# A nanobody against a PqqD family protein

The binder covered a strand and the adjoining helices of a PqqD family protein from a Desulfobacterales bacterium. This surface offered exposed backbone and a hydrophobic patch bordered by charges.

Target sequence: MTLSDTTKVSVSDHTLTQNVRGETVMLNLDSECYFGLDKVGTRMWTVLCETESIQKAYETLKDRYDVAADVLRSDLVDFVEKMAGHGLLELHDK

Starting nanobody: EVKLVESGGGLVQPGGSLRLSCAASGSLSSFIILGWYRQTPGKQRDLVADIQRTGLMEYGDSVKGRFTISRDNTKNTVYLQMNSLKPEDTAVYYCYGIDRSNRQYWGQGTQVTVSS

The predicted pose of the binder on its target:
């Protein structure tokens, strides 16, 4: 599936997360791999999980990030691809 | 041209701690990935930890729970906090970065030696 602004995302049912001082520790129950998110990554994750949409996540984050708009959009796409590749997010084309 | 410079290596007893620093000559925002590899003589470089510009942090199996990667974008510096050090952590530690064009940048390395 090719990521686009219309791609929907959802958290995998096999992902456990814990927030520690504004950072996130994540476990993929299937692979038994651990991941971390610093405060930047935790905010991005939280917004993606709440909006379930790359476009809506971008609109939510653009006023809070001190980077150019194309950088933020590229970062969101890269983030979603990596998280999906680790089995932490599921991608839907509707 | 962007350069990565490591510091903080040295000799430490088992169970001790060290903090490595990697200063970039340019903005960290030019990198999509920054992190640390280590190498013992005769072996390939092994991933220790990395952090993506988005904040995703990954760790090698042998160091998770003991090592923590972090960054300070205002100082253009990436850190590796190493706790509970073991003799098998002895290696040359390299800072590395990957930019948006997938070009790799490597520091010259800093020696960490864990020995009683």
């Amino acid at each position: 599936m090719t990521l686009s602004d219309t791609t929907k995302v959802s958290v995998s049912d096999h992902t456990l997360t814990q927030n520690v001082r504004g950072e996130t520790v994540m476990l993929n129950l299937d692979s038994e791999c651990y991941f971390g998110l610093d405060k930047v990554g935790t905010r991005m994750w939280t917004v993606l999980c709440e909006t379930e949409s790359i476009q809506k996540a971008y609109e939510t984050l653009k006023d809070r990030y001190d980077v150019a708009a194309d950088v933020l959009r590229s970062d969101l796409v890269d983030f979603v691809e990596k998280m999906a590749g680790h089995g932490l997010l599921e991608l839907h084309d509707k | 041209e962007v350069k990565l410079v490591e510091s903080g290596g040295g000799l430490v007893q088992p169970g001790g701690s060290l903090r490595l620093s990697c200063a970039a000559s340019g903005s960290l925002s030019s990198f999509i990935i920054l992190g640390w590899y280590r190498q013992t003589p005769g072996k390939q470089r092994d991933l220790v930890a990395d952090i993506q510009r988005t904040g995703l942090m990954e760790y090698g199996d042998s160091v998770k729970g003991r090592f923590t990667i972090s960054r300070d974008n205002t100082k253009n510096t990436v850190y590796l906090q190493m706790n509970s050090l073991k003799p098998e952590d002895t290696a040359v530690y390299y800072c590395y970065g990957i930019d948006r064009s997938n070009r790799q940048y490597w520091g010259q390395g800093t020696q960490v030696t864990v020995s009683s």

All structures and binding outcomes here came from computation, and none from experiment. Residues are numbered sequentially along each chain, and every swap was made in the binder.

## The CDR2 tip and neighbouring CDR1

Round 1 tried Q52D+T54N+G55Y. Q52 had rested against target K82, T54 had touched target D75 and F79, and the backbones of T54 and G55 had hydrogen-bonded to target G41 and D38, respectively. In the model, the swaps rendered the binder less sticky toward the target. No reliable pose emerged, so no single swap could be blamed.

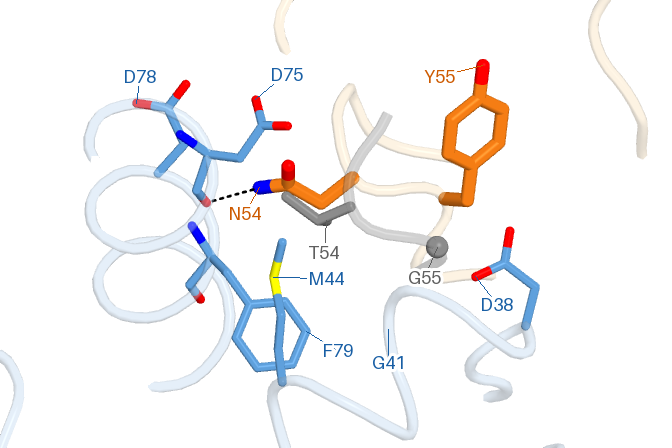
T54N and G55Y near target D38, G41, D75 and F79, with old side chains gray, new ones orange and target residues blue. The close-ups each come from a single predicted structure, whose polar contacts are dashed; a bond that most other predictions lack is treated as absent in the text.

Round 2 made I32D, at a CDR1 position without lasting target contact. Introduced into the binder, it gave an improved predicted affinity, and this became the best design so far. D32 also lacked a steady contact, but binder Q52 gained a hydrogen bond to target K82, and framework K64 gained one to the backbone of target E32. The benefit may have been indirect.

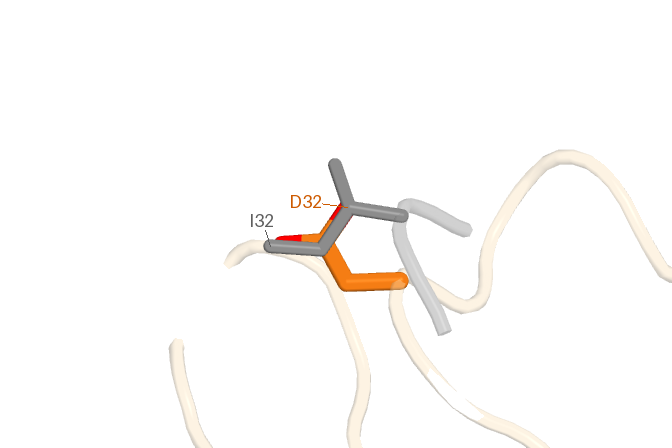
I32D, with no target residue close enough to draw.

Round 3 combined R53F+G55K+M57H. R53 had formed a salt bridge with target D75, G55 had bonded to target D38, and M57 had lain along target G36, L37 and D38. The set was notable for greatly impairing predicted binding. Its placement was uncertain, though losing a charge pair and crowding the glycine site were plausible costs.

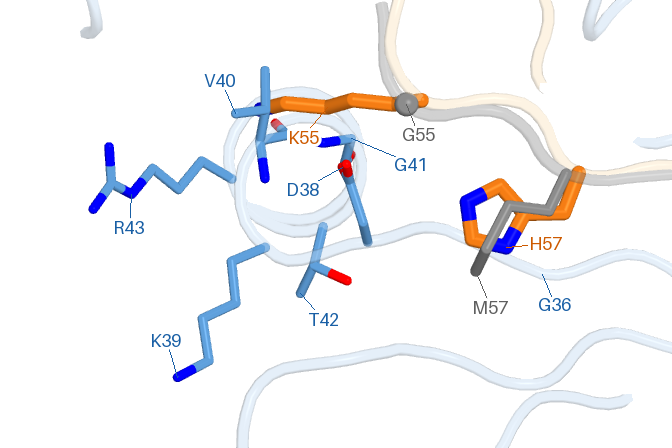
M57H and G55K laid onto the earlier pose, near target G36, D38 and G41.

Round 4 tested T54V alone, where threonine had met target G41, D75 and F79. On this prediction, the swap would make binding weaker. No dependable pose was found. Valine has a methyl in place of threonine's hydroxyl, so the hydroxyl may have helped in this version of the loop.

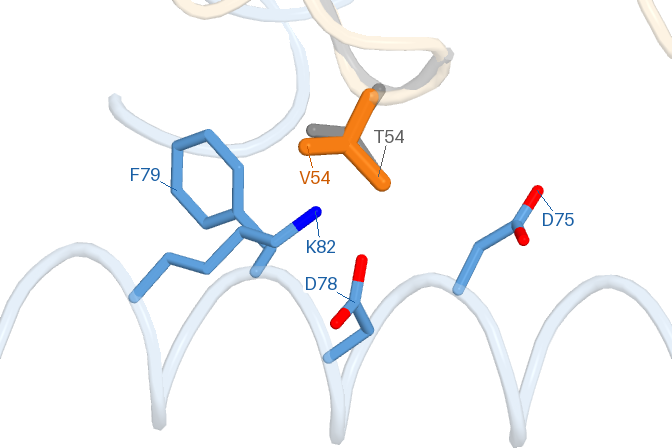
T54V beside target D75, D78, F79 and K82.

## CDR2 over the hydrophobic patch

Round 5 introduced G55D+L56R+Y59T. G55 had bonded to target D38, L56 had nestled among target F35, L37 and M83, and Y59 had touched target Y34. As modelled, the swaps left the binder far less sticky, with no clear pose. A charge in the hydrophobic patch and an acid beside target D38 were both likely liabilities.

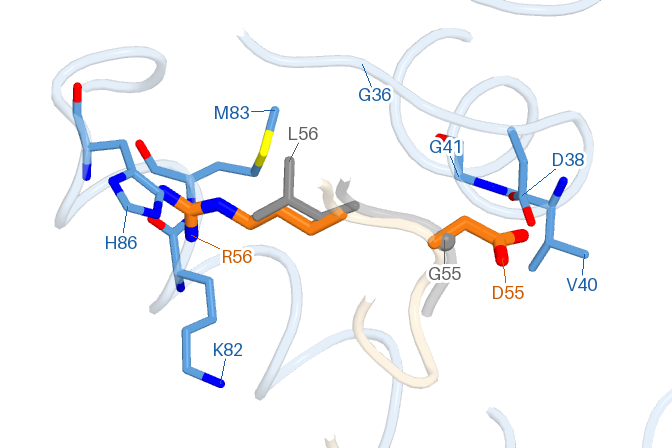
L56R and G55D laid onto the earlier pose, near target D38, K82, M83 and H86.

Round 6 made T54S+G55N+L56E, replacing the residues bonded to target G41 and D38 and the leucine against target F35, L37 and M83. Together they gave a severely compromised predicted affinity. The binder could not be placed reliably, perhaps partly because burying glutamate among nonpolar side chains is costly.

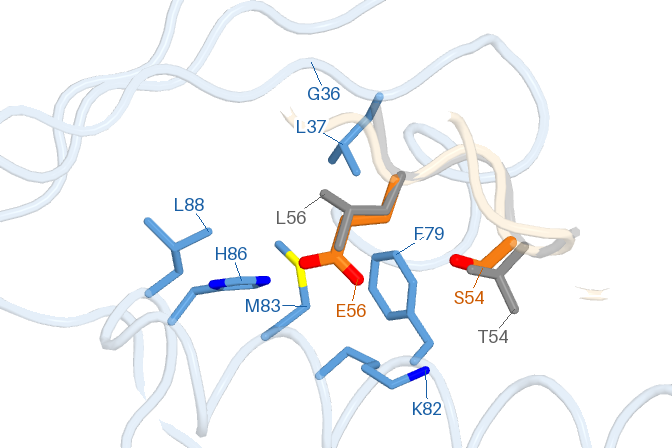
T54S and L56E laid onto the earlier pose, near target L37, F79 and M83.

Round 7 isolated T54N, at the threonine touching target D75 and F79. This swap was of interest because it sharply impaired computed binding. There was no trustworthy pose, but asparagine's polar amide may have fitted poorly beside target F79.

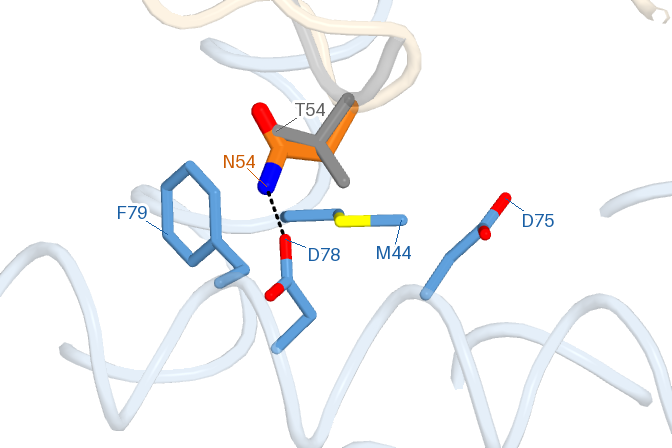
T54N beside target M44, D75, D78 and F79.

Round 8 tried Q52Y+T54V+E58V. Q52 had hydrogen-bonded to target K82, T54 had met target G41, D75 and F79, and E58 had touched target F35 and bonded to H86. On this prediction, the swaps would make binding much stronger, and all three joined I32D in the best design so far.

Y52 lay against target K82 and hydrogen-bonded to H86. V54 lost the backbone bond but touched target D75, D78 and F79, while V58 covered target F35 and H86. Binder L56 also reached target K82, and Y59 gained a backbone bond to target Y34 and contact with F35. Better nonpolar packing and longer strand pairing probably contributed. Since T54V alone had fared worse, its partners either outweighed it or changed its fit.

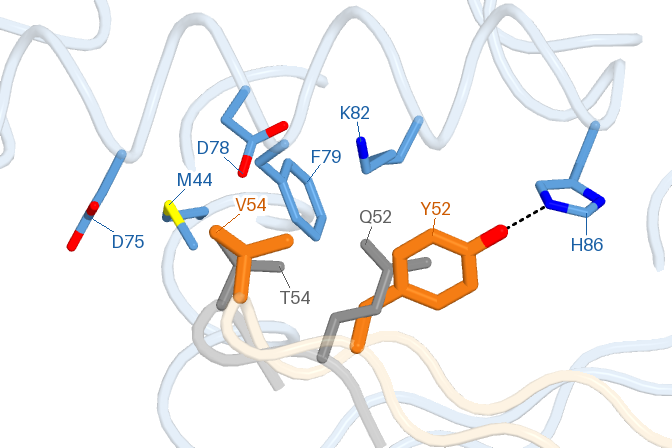
T54V and Q52Y near target D75, D78, F79, K82 and H86.

## The outer loops and the target strand

Round 9 made S29L, at a CDR1 serine with no persistent target contact. In the model, it rendered the binder about as sticky as before. Leucine found no partner either, and serine stayed.

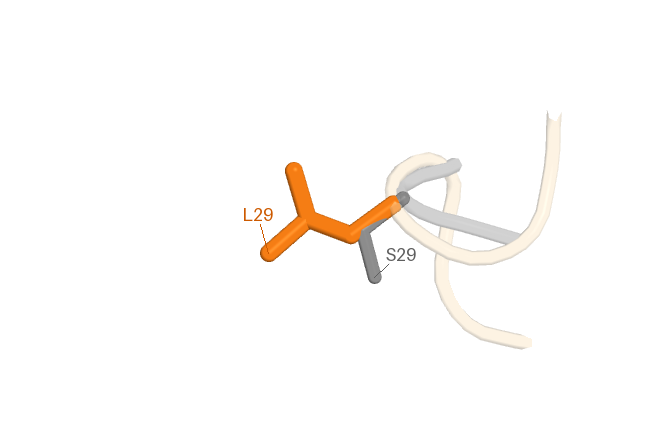
S29L, with no target residue within drawing range.

Round 10 combined I33V+V54T+M57L. I33 had no steady contact, V54 had touched target D75, D78 and F79, and M57 had run along target G36, L37 and D38. Introduced together, the swaps compromised predicted affinity. T54 lacked the contact with target D78, L57 lacked that with target D38, and binder L56 lost target F35. Thinner packing was a possible cause.

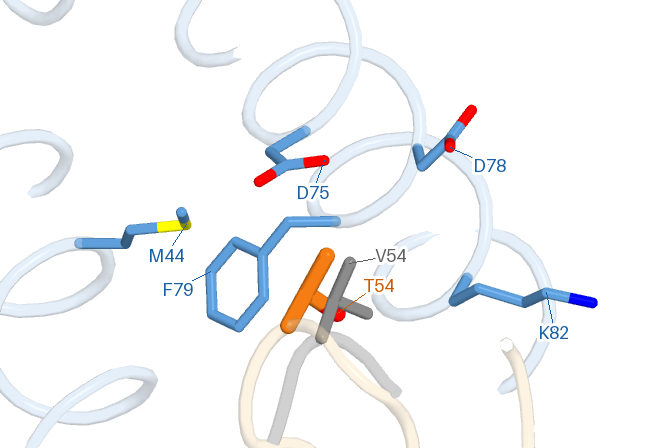
V54T beside target D75, D78 and F79.

Round 11 tested L28I, another CDR1 position without a stable partner. It was worth noting for leaving predicted binding essentially unmoved. Isoleucine did not engage the target either and was not kept.

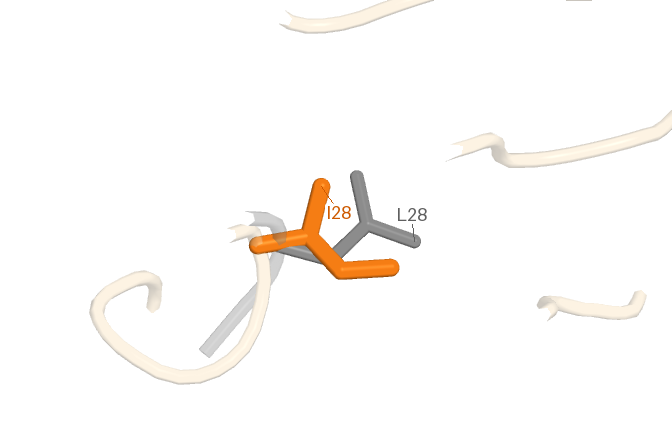
L28I, with no target residue near enough to show.

Round 12 made I33K+M57L+R100L. Only M57 had steadily touched the target, at G36, L37 and D38, whereas I33 in CDR1 and R100 in CDR3 had not. On this prediction, the set would make binding stronger, and it was carried into the best design so far. L57 kept the backbone bond to target G36 and contact with G36 and L37, while K33 and L100 found no steady partners. The contacts did not explain the gain, and M57L had also appeared in a losing set.

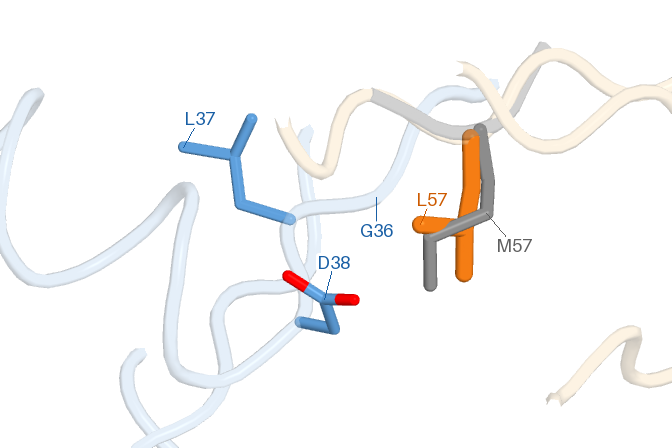
M57L along target G36, L37 and D38.

## The strand pairing and the charged rim

Round 13 tried G55L+L56I+Y59R. G55 and Y59 had made backbone bonds to target D38 and Y34, and L56 had contacted target F35, L37, K82 and M83. As modelled, the swaps rendered the binder far less sticky. The pose was unresolved. Like every earlier set replacing G55, this one fared badly, suggesting little room for a side chain there.

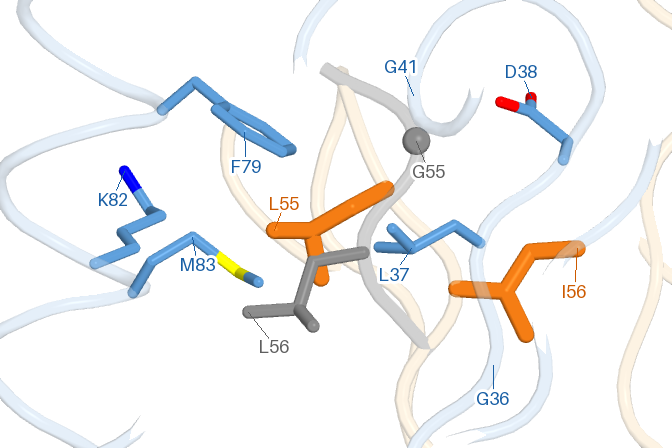
L56I and G55L near target L37, D38, F79 and M83.

Round 14 introduced D32F+V58P+Y59P. By then D32 formed a salt bridge with target K82, close to the like charge of target D78. V58 had touched target F35 and H86, and Y59 had paired with target Y34. The swaps gave a heavily compromised computed affinity and no credible pose. Proline lacks a backbone NH and restricts the chain, so it may have disrupted strand pairing, in addition to the lost charge at position 32.

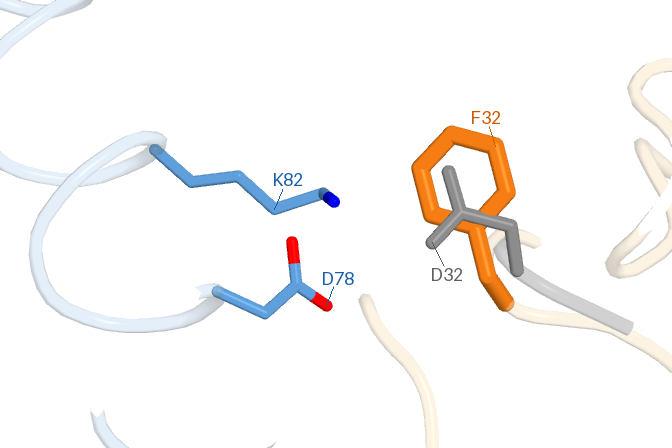
D32F laid onto the earlier pose, beside target D78 and K82.

Round 15 tested V54K alone, where valine had sat against target D75, D78 and F79. It merited a look because it greatly impaired predicted binding. K54 gained a salt bridge to target D75 and a backbone bond to G41, but no longer rested on D78 or F79. Binder R53 also lost its salt bridge to target D78. The new bonds apparently could not repay those losses.

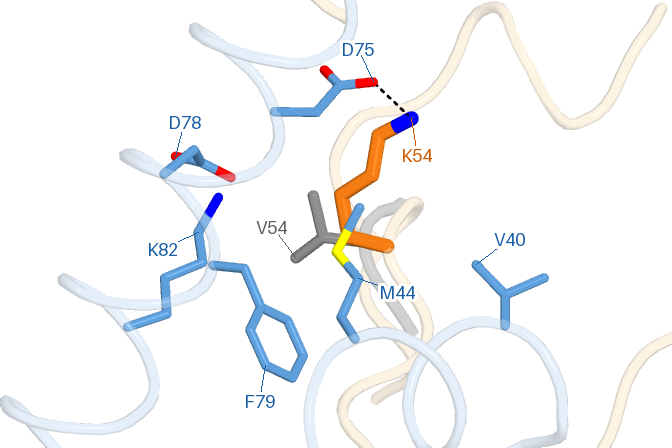
V54K among target M44, D75, D78 and F79.

Round 16 combined G55K+L56E+L57I. G55 and L57 had bonded to the backbone of target D38 and G36, with L56 on the hydrophobic patch between them. On this prediction, binding would be far weaker. The model gave no settled pose, but crowding at position 55 and a buried charge at 56 were again plausible causes.

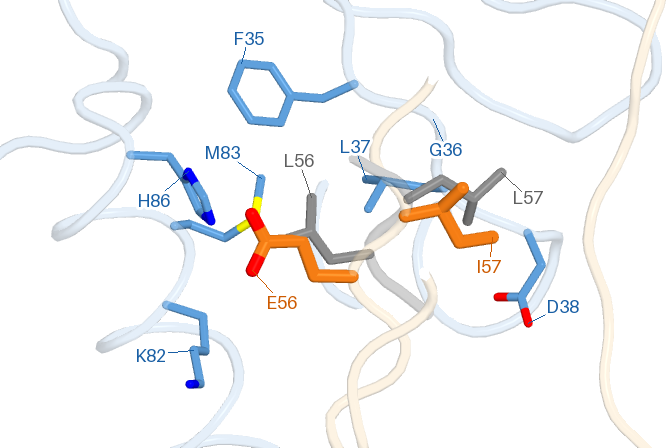
L56E and L57I near target F35, G36, L37 and M83.

Round 17 made Y52F+L57G+Y59N. Y52 had touched target K82, L57 target G36 and L37, and Y59 target Y34 and F35. In the model, the swaps left the binder less sticky. F52 still met target K82, and the backbone bonds at 57 and 59 survived. However, G57 lost its packing, N59 lost target F35, and binder K64 lost target Y34. Backbone pairing seemed to need side-chain support.

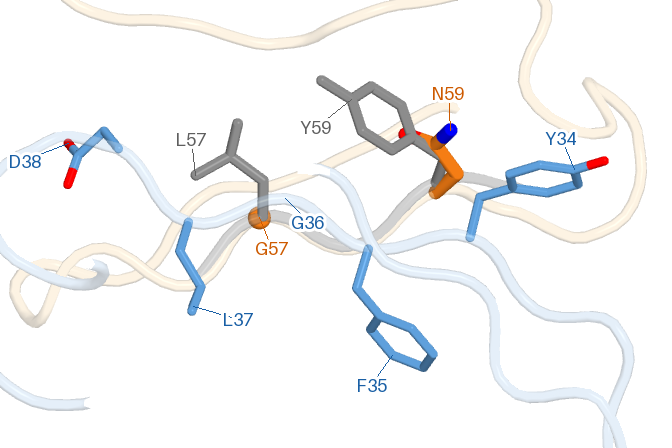
L57G and Y59N along target Y34, F35, G36 and L37.

## The whole interface

The best design overall came from round 12 and carried I32D+I33K+Q52Y+T54V+M57L+E58V+R100L. It was predicted to bind far better than the start, with a confidently modelled interface.

Final nanobody: EVKLVESGGGLVQPGGSLRLSCAASGSLSSFDKLGWYRQTPGKQRDLVADIYRVGLLVYGDSVKGRFTISRDNTKNTVYLQMNSLKPEDTAVYYCYGIDLSNRQYWGQGTQVTVSS

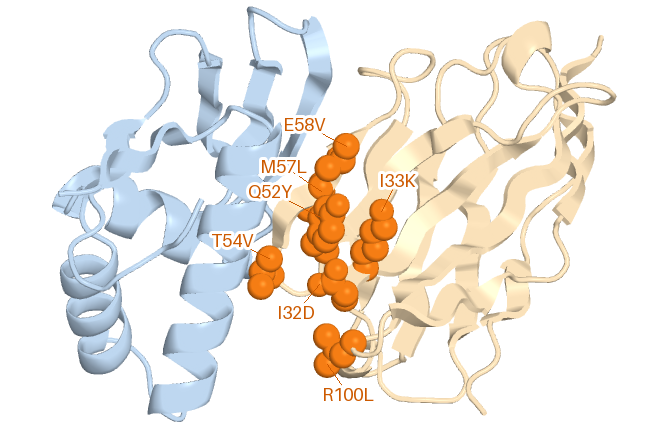
The final complex, with the target pale blue, the binder pale orange and side chains that differ from the start as orange spheres.

The predictions favored an interface carried by CDR2, with binder G55, L57 and Y59 bonded backbone to backbone with target D38, G36 and Y34. Around that pairing they favored leucine at 56 on the hydrophobic patch, substantial side chains at 57 and 59, and the combination of an aromatic residue at 52 with compact valines at 54 and 58. Charges suited the rim, where binder R53 met target D75 and D78, binder R71 met target D38, and binder D32 met target K82.

The predictions disfavored lysine or asparagine at 54. They also argued against replacing G55, charging position 56, stripping the side chain from 57 or putting proline at 58 and 59, although those changes were tested only alongside others.